# Side-chain changes in a minibinder against XisI

The target was the XisI protein from an Armatimonadota bacterium.

Target sequence: MEKINSYRNAIHGLLTEHHDFLAVHTRTDVETEIVSDDVNGQYMVMRVGWRGETRVRRPLFYLRLKDGNVHIEEDWTKDGIFHELVEAGVAPWDIVLAFQPPTLREAHKLTPA

Starting binder sequence: MDIAKLLKEVLEEKFPKLSEEKIVAIVYVFMIALFYPVDKNSKLEKRFKKLSDVKLDEVMEAFLEKVEKKFGKKLSKEFKKKLKKVIKKYKQ

Structure prediction before any mutation:
């Protein structure tokens, strides 16, 4: 389906952009890895390592592509991956916030400014 | 789960004169207002300029009516608080 391929390509672009930005601008013991599974629609930029004495082992964001919708499962980006998905051409009504009511407000506490 | 789709449906049903561009902008603005930090986001201001001729308070009330019906009064009140804050800040 043309729409699903378009959304997949948008997600691939975001994975690459965030990975490349962190790879260039991070001088800590934190590695950044893309985890991408086009068969099952699973997409993450993972951060693994140490920030000083603090263990870092979590996705920057975790997206699922399912039934023509992009599900935001984790979002630790500064301004929210929602902005970037819409700018990349994903219709905002095709984006599913996994913690949609007040629970997504709590998920925002997982992406400190 | 389908808050953005619910809003799109309300817009199409109750505000049929809205262009697709304005529907995208409204859904974007409302979703950001409800679920993301609003301050320091110049993209939000840009989208609000496209909505200067849209009665956002009327859109908000129509949307919140559906939110209350589907999800209850508590969530509708929380959403109203967030939406009013953003609309007041960026009202055109």
């Amino acid at each position: 389906m043309e729409k699903i391929n378009s959304y997949r390509n948008a997600i691939h672009g975001l994975l690459t952009e965030h990975h490349d930005f962190l790879a260039v601008h991070t001088r800590t013991d934190v590695e950044t890895e893309i985890v991408s599974d086009d068969v099952n629609g699973q997409y993450m930029v993972m951060r693994v390592g140490w920030r000083g004495e603090t263990r870092v082992r979590r996705p920057l964001f975790y997206l699922r592509l399912k039934d023509g919708n992009v599900h935001i499962e984790e979002d630790w980006t500064k301004d929210g991956i929602f902005h970037e998905l819409v700018e990349a051409g994903v219709a905002p009504w095709d984006i599913v916030l996994a913690f949609q009511p007040p629970t997504l407000r709590e998920a925002h506490k997982l992406t400190p400014a | 789960m389908d808050i953005a789709k619910l809003l799109k449906e309300v817009l199409e049903e109750k505000f049929p004169k809205l262009s697709e561009e304005k529907i995208v902008a409204i859904v974007y603005v409302f979703m950001i207002a409800l679920f993301y930090p609003v301050d320091k986001n110049s993209k939000l201001e840009k989208r609000f300029k496209k909505l200067s001729d849209v009665k956002l308070d009327e859109v908000m009330e129509a949307f919140l009516e559906k939110v209350e019906k589907k999800f209850g009064k508590k969530l509708s009140k929380e959403f109203k608080k967030k939406l009013k804050k953003v609309i007041k800040k960026y009202k055109q």

All structures and changes in binding were predicted by a computational model assessing the interfaces, and none was measured.

## Trial 1: Ala4 to Gly

Changing binder Ala4 to Gly was expected to strengthen the complex. In helix 1, Ala4 had grazed target Pro92, Trp93 and Ile95, whereas Gly4 brushed only Trp93. The pose shifted, and binder Tyr36 gained packing against target Asp75. Removing the methyl group may have let the binder settle more favorably. This variant became the parent.

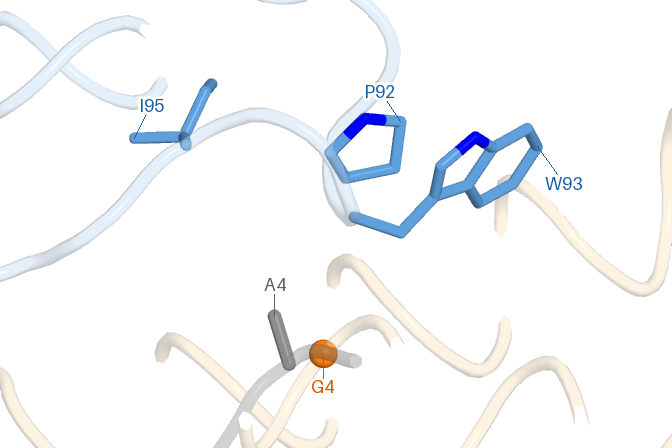
Ala4 to Gly near target Pro92, Trp93 and Ile95, with the old side chain in gray, the new in orange and target residues in blue. In every panel, a dashed line is a polar contact in that particular model; the text follows the consensus of the predictions, so the two can differ.

## Trial 2: Val59 to Ile

Val59 to Ile left predicted affinity about level with the parent's. Neither side chain made steady contact with the target from helix 4, so the extra carbon presumably had little to offer the interface. Val59 was retained.

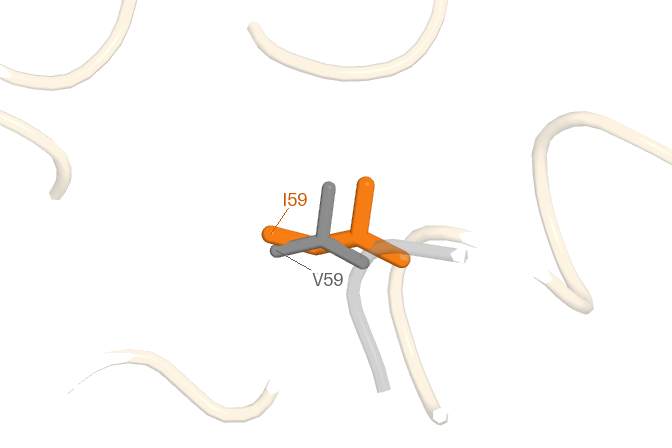
Val59 to Ile, with no target residue close enough to be drawn.

## Trial 3: Lys8 to Gln, Tyr28 to His, Lys43 to Met

The binder bearing Gln8, His28 and Met43 fell far below the parent in predicted affinity and was discarded. Previously, Lys8 had rested on target Trp93 and Lys43 on target His83. Tyr28, in helix 2, had packed against target Phe82, His83 and Val86 and hydrogen-bonded to His83. A histidine might not span that patch, but the variant could not be placed reliably, and no change could be singled out.

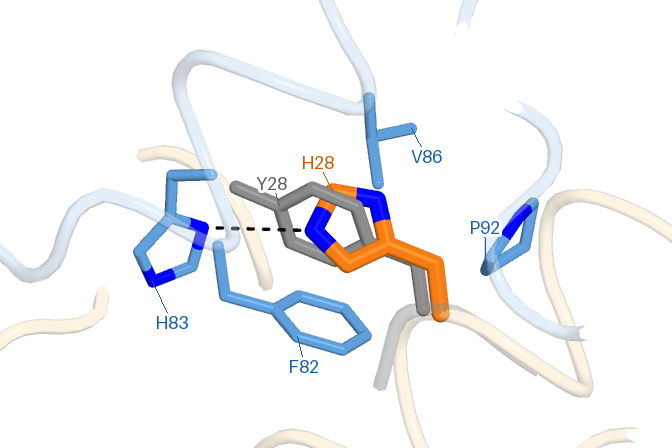
Tyr28 to His, with target Phe82, His83, Val86 and Pro92.

## Trial 4: Ile32 to Arg

Ile32 to Arg was predicted to be roughly affinity-neutral. Arg32, in helix 2, preserved isoleucine's packing against target Phe82 and added a hydrogen bond to the backbone of target Asp79. As the pose shifted, binder Phe35 met target Gln100, while binder Tyr36 lost its packing on target Asp75. These effects may have cancelled out. The parent was kept.

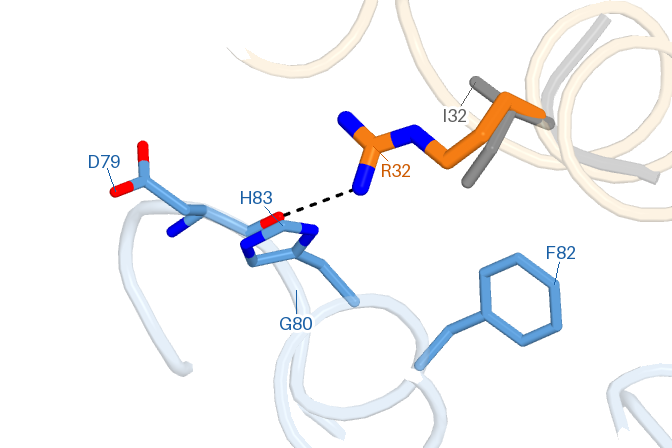
Ile32 to Arg, with target Asp79, Gly80, Phe82 and His83.

## Trial 5: Asp2 to Pro, Ile32 to Arg, Arg47 to Tyr

With Pro2, Arg32 and Tyr47, modelled binding was better than the parent's. Near the N terminus, proline's nonpolar ring packed against target Val96, which Asp2 had only skimmed. Arg32 traded packing on target Phe82 for the hydrogen bond to the Asp79 backbone. In helix 3, Tyr47 replaced a salt bridge to target Glu87 with a hydrogen bond.

The pose moved: binder Lys43 gained packing and a salt bridge with target Asp79, binder Phe35 reached target Leu104, and binder Lys5 lost its hydrogen bond to the target Trp93 backbone. Since Arg32 alone had made little difference, the gain probably required at least one of the other changes. All three were carried forward.

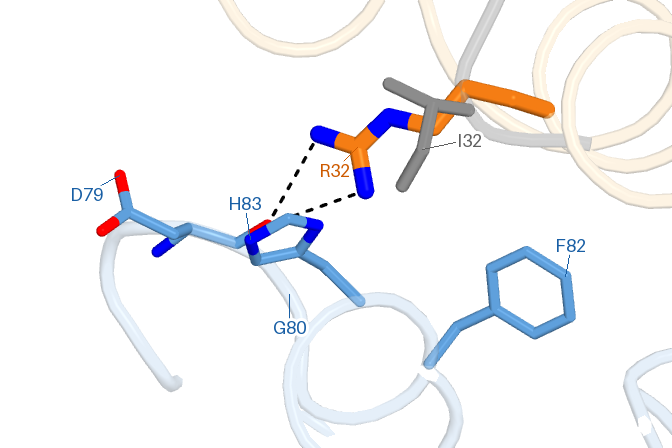
Ile32 to Arg, shown with target Asp79, Gly80, Phe82 and His83.

## Trial 6: Phe35 to His

As a result of Phe35 to His, predicted affinity was neither clearly gained nor lost. From helix 2, Phe35 had packed against target Leu97, Gln100 and Leu104, while His35 touched only Leu97. A flat ring beside Leu97 may have been sufficient. Phe35 stayed.

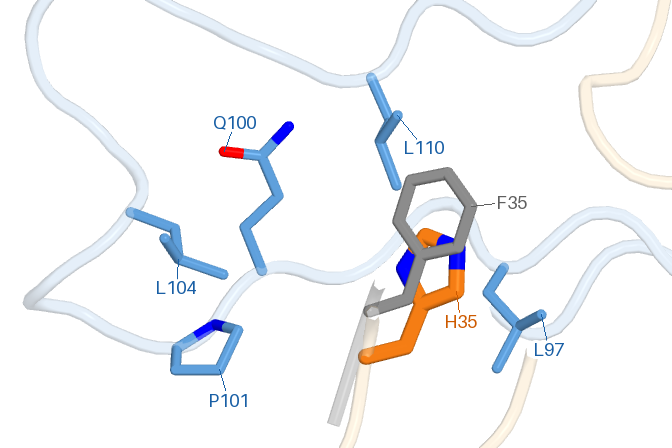
Phe35 to His, with target Leu97, Gln100, Pro101, Leu104 and Leu110.

## Trial 7: Lys8 to Ile

Lys8 to Ile was expected to weaken the complex greatly and was rejected. Lys8 had lain against target Trp93, whereas the variant yielded no dependable pose. A long, flexible, positively charged side chain can pair well with an indole ring, and the short, branched isoleucine may have been unable to do the same.

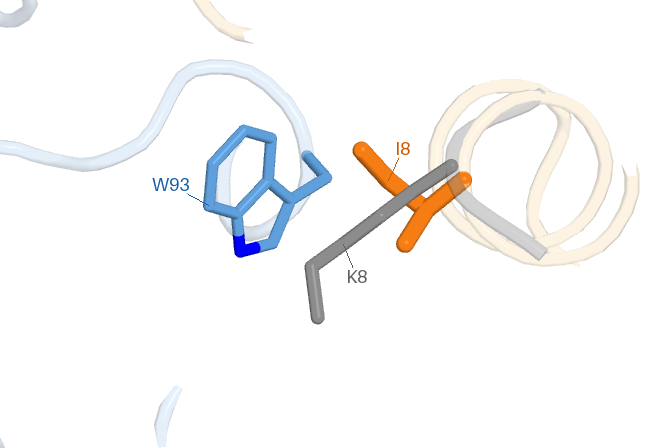
Lys8 to Ile near target Trp93, with the variant laid onto the parent's pose.

## Trial 8: Gly4 to Ala, Arg32 to Lys, Tyr90 to Phe

Introducing Ala4, Lys32 and Phe90 brought a large predicted loss of affinity. Ala4 packed against target Trp93, while Lys32 only grazed target Asp79 and Phe82, lacking arginine's backbone hydrogen bond. Binder position 90, in helix 5, remained without steady target contact.

In the shifted pose, hydrogen bonds from binder Tyr28 to target His83 and binder Tyr36 to target Asp75 disappeared, and binder Leu75 replaced Lys82 against target Leu104. The lost polar contacts plausibly contributed. None of the changes was kept.

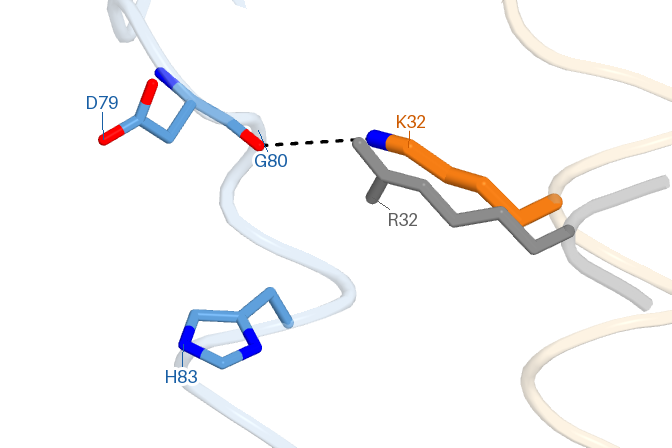
Arg32 to Lys, with target Asp79, Gly80 and His83.

## Trial 9: Lys8 to Trp, Ile23 to Val, Lys43 to Asn

The binder bearing Trp8, Val23 and Asn43 markedly underperformed the parent in predicted binding and was dropped. Trp8 and Val23 still packed against target Trp93. Asn43, in helix 3, hydrogen-bonded to target His83 but gave up lysine's packing and salt bridge with target Asp79. The pose shifted, and binder Lys82 left target Leu104. Losing either lysine's charge could have mattered.

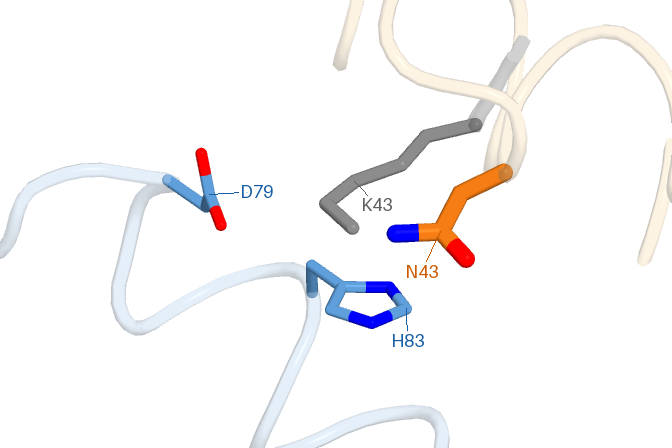
Lys43 to Asn, with target Asp79 and His83.

## Trial 10: Lys5 to Ala, Tyr28 to Arg, Phe35 to Asn

The combination of Ala5, Arg28 and Asn35 was predicted to be strongly affinity-reducing and was rejected. In helix 1, Lys5 had hydrogen-bonded to target Asn69, packed on Trp93 and formed a salt bridge with Asp94, a role alanine could not fill. The binder also lost the aromatic rings facing target Phe82 and Leu97. No trustworthy pose emerged, leaving the individual effects unresolved.

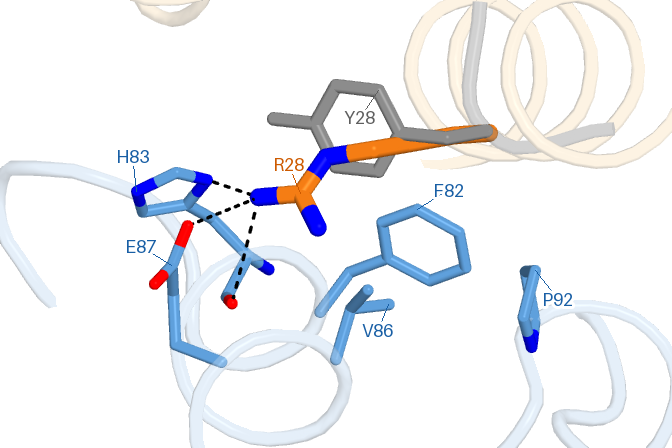
Tyr28 to Arg, with target Phe82, His83, Val86, Glu87 and Pro92.

## Trial 11: Phe35 to Thr, Lys82 to Ser

With Thr35 and Ser82, modelled binding was far worse, and the parent was retained. Thr35 packed on target Leu97 and Phe99 but not Gln100 or Leu104. Ser82, in binder helix 5, lost lysine's contact with target Leu104, and binder Tyr36 left target Leu97. Because His35 had been tolerated without touching Leu104, the missing ring, the change to Ser82 or both may have been responsible.

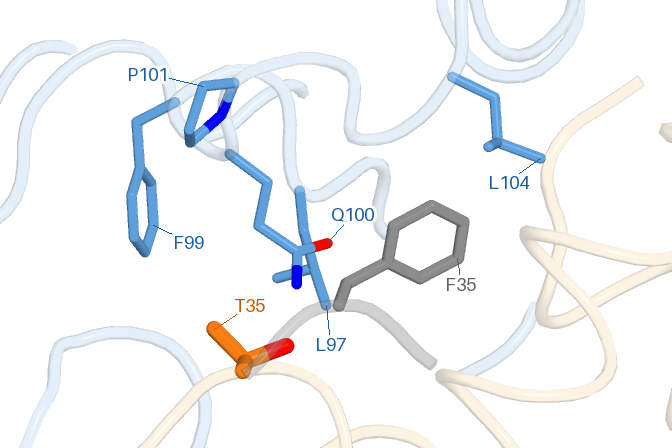
Phe35 to Thr, with target Leu97, Phe99, Gln100, Pro101 and Leu104.

## Trial 12: Ile23 to Gln, Asp57 to Tyr

Following Ile23 to Gln and Asp57 to Tyr, predicted affinity rose. In helix 2, Gln23 packed against target Trp93 as isoleucine had, while position 57 in helix 4 had no steady target contact in either form. The pose shifted, and binder Phe35 and Lys82 lost their packing on target Leu104. These contacts did not explain the gain. Both changes entered the parent.

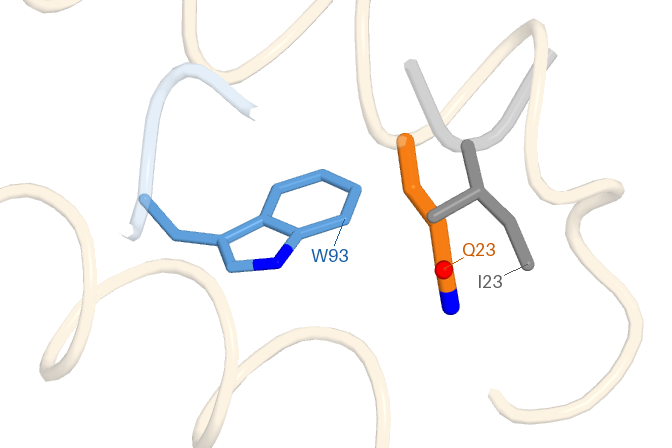
Ile23 to Gln, with target Trp93.

## Trial 13: Asn41 to Ser, Lys84 to Glu

Asn41 to Ser with Lys84 to Glu was expected to leave the complex about as stable as before. The pose moved, but neither binder site, in a loop and in helix 5 respectively, engaged the target steadily. That may explain why even a charge reversal was tolerated. Neither change was adopted.

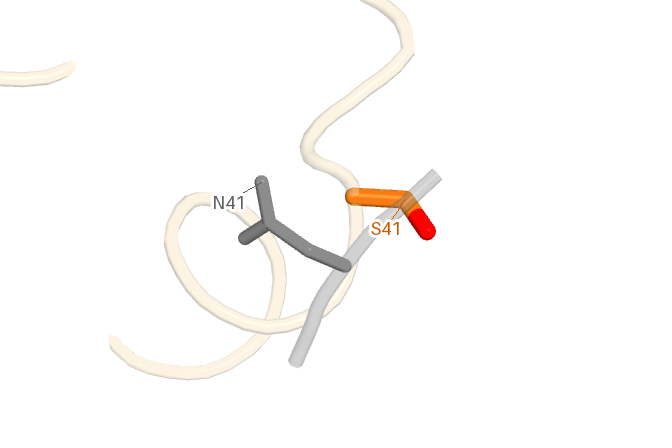
Asn41 to Ser, with the old binder laid onto the new pose and no target residue near enough to draw.

## Trial 14: Phe71 to Glu, Lys80 to Arg

Phe71 to Glu with Lys80 to Arg gave approximate parity in predicted affinity. Glu71, in helix 4, lost phenylalanine's packing on target Leu104, while binder Tyr47 gained contact with target Val86. Binder position 80 made no steady target contact. The Leu104 contact thus appeared dispensable or compensated. The parent was unchanged.

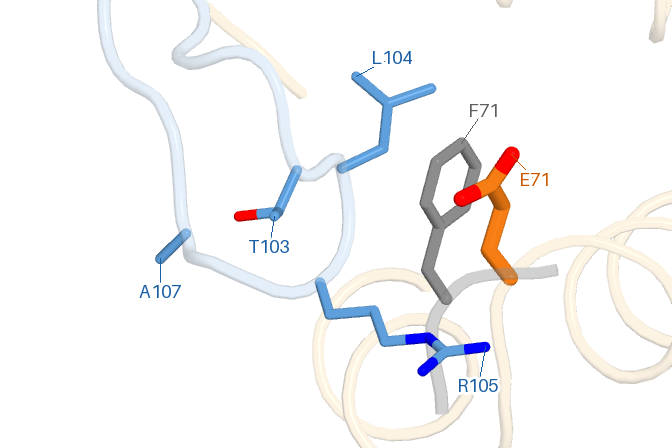
Phe71 to Glu, with target Thr103, Leu104, Arg105 and Ala107.

## Trial 15: Lys22 to Gln, Leu34 to Ala, Ser76 to Ala

The binder bearing Gln22, Ala34 and Ala76 underperformed the parent in predicted binding and was set aside. None of these positions, in helices 2 and 5, held a steady target contact. Nevertheless, the pose shifted and binder Lys43 lost its salt bridge to target Asp79. The effect was presumably indirect, perhaps through packing within the binder.

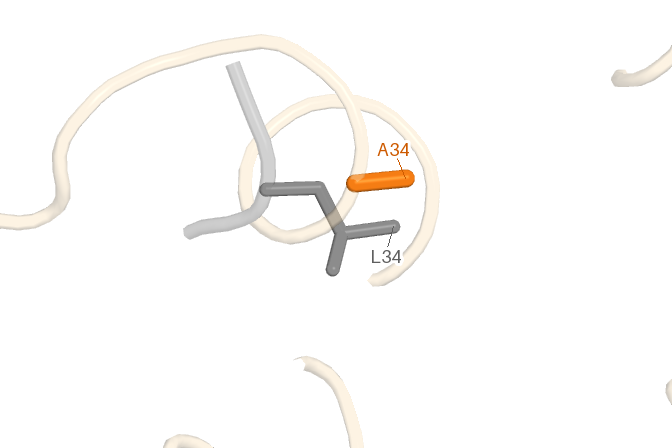
Leu34 to Ala, with no target residue close enough to be drawn.

## Trial 16: Val24 to Phe, Lys70 to Tyr, Phe71 to Leu

Together, Phe24, Tyr70 and Leu71 were predicted to be affinity-reducing and were not kept. In helix 2, Phe24 added target Val86 to valine's contacts with Pro92 and Trp93. Leu71 lost contact with target Leu104, and Tyr70, like Lys70, had no steady partner on the target.

As the pose shifted, binder Tyr28 and Met31 gained packing on target Pro92. However, binder Pro2 left target Val96, binder Gln23 left target Trp93, and the hydrogen bond from binder Tyr28 to target His83 broke. The bulkier Phe24 may have displaced its neighbors.

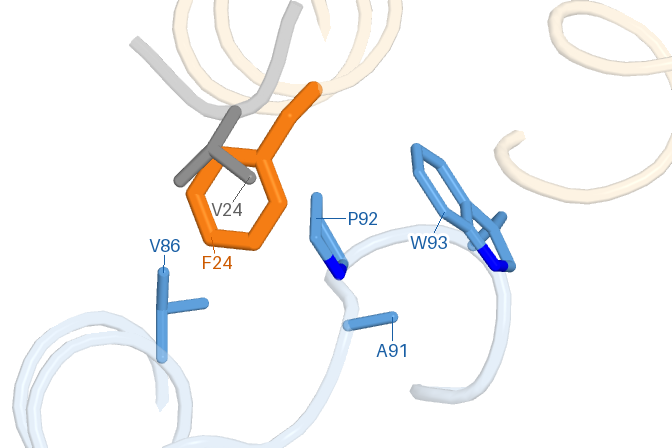
Val24 to Phe, with target Val86, Ala91, Pro92 and Trp93.

## Trial 17: Gly4 to Ala, Met31 to Gln, Tyr47 to Arg

With Ala4, Gln31 and Arg47, modelled binding was much worse than the parent's, and the variant was discarded. Ala4 packed on target Trp93, while binder Lys5 and Gln23 lost that packing in a shifted pose. Gln31, in helix 2, kept target Phe82 and hydrogen-bonded to the Pro92 backbone but lost Leu97. Arg47 replaced tyrosine's hydrogen bond to target Glu87 with a salt bridge, and binder Lys46 lost its own bridge there. The new contacts seemingly came at the expense of existing ones.

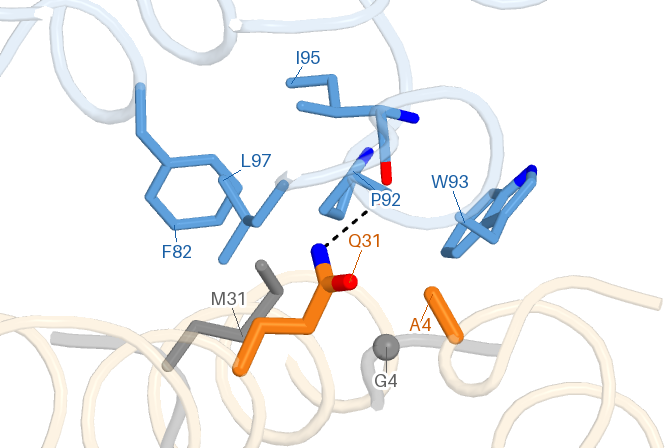
Met31 to Gln and Gly4 to Ala, with target Phe82, Pro92, Trp93, Ile95 and Leu97.

## Trial 18: Tyr28 to Thr, Tyr36 to Met, Lys43 to Thr

As a result of introducing Thr28, Met36 and Thr43, predicted affinity fell sharply. Thr28 kept target Phe82 but lost Val86 and both packing and hydrogen bonding with His83. Met36, in the loop after helix 2, lost tyrosine's packing on target Phe82 and Leu97. Thr43 merely brushed target His83, without the salt bridge to Asp79. Each loss could have contributed, and the parent was retained.

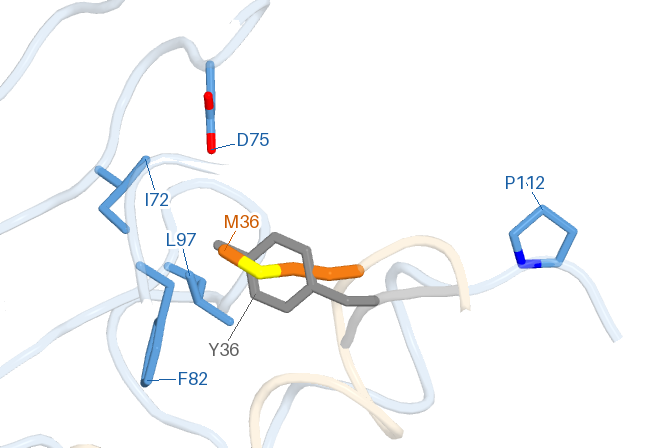
Tyr36 to Met, with target Ile72, Asp75, Phe82, Leu97 and Pro112.

## Trial 19: Gln23 to Ile, Arg32 to Leu, Lys43 to Tyr

Introducing Ile23, Leu32 and Tyr43 was expected to weaken the complex, and these changes were rejected. In a shifted pose, Ile23 made only glancing contact with target Trp93. Leu32 kept target Phe82 but lost the hydrogen bond to the Asp79 backbone. Tyr43 packed against target Asp79 and His83 without a salt bridge. Packing alone apparently did not replace the polar interactions at this acidic loop.

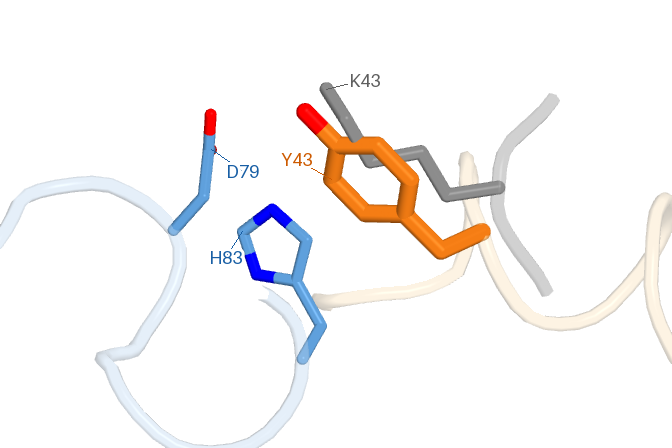
Lys43 to Tyr, with target Asp79 and His83.

## Final design and interface preferences

The best design came from trial 12 and carried Asp2 to Pro, Ala4 to Gly, Ile23 to Gln, Ile32 to Arg, Arg47 to Tyr and Asp57 to Tyr. Its predicted binding was far better than the starting binder's, and its interface was modelled with confidence.

Final binder sequence: MPIGKLLKEVLEEKFPKLSEEKQVAIVYVFMRALFYPVDKNSKLEKYFKKLSDVKLYEVMEAFLEKVEKKFGKKLSKEFKKKLKKVIKKYKQ

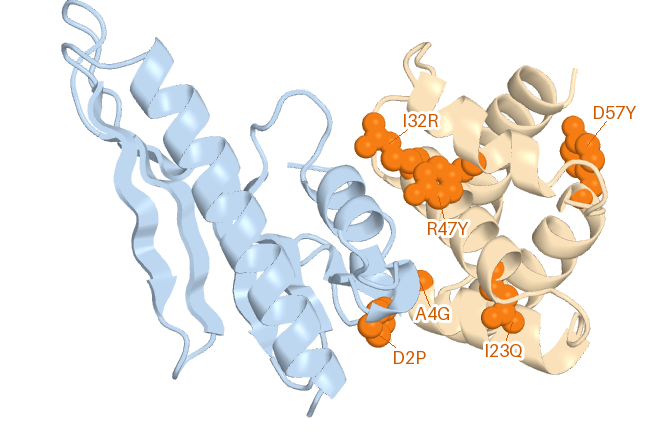
The final complex, with the target in pale blue, the binder in pale orange and side chains differing from the start as orange spheres.

Around target Pro92 and Trp93, the predictions favored the binder's long Lys5 and Lys8, with Gln23, compact Val24 and Val27, and glycine at position 4. Binder Lys5 also engaged target Asn69 and Asp94, and binder Pro2 covered target Val96.

At target Phe82, His83, Val86 and Leu97, they favored aromatic and nonpolar binder side chains: Tyr28, which also hydrogen-bonded to His83, Met31, Tyr36 and a ring at position 35. The acidic edge was matched by positive or hydrogen-bonding groups, with binder Arg32 and Lys43 at target Asp79, and binder Lys46 and Tyr47 at target Glu87. Packing on target Leu104 seemed less important.

The predictions most directly disfavored isoleucine at binder position 8. They also argued against replacing Tyr28, removing the charge of Lys43, restoring Ala4 or enlarging Val24, although those losses all came from combined changes.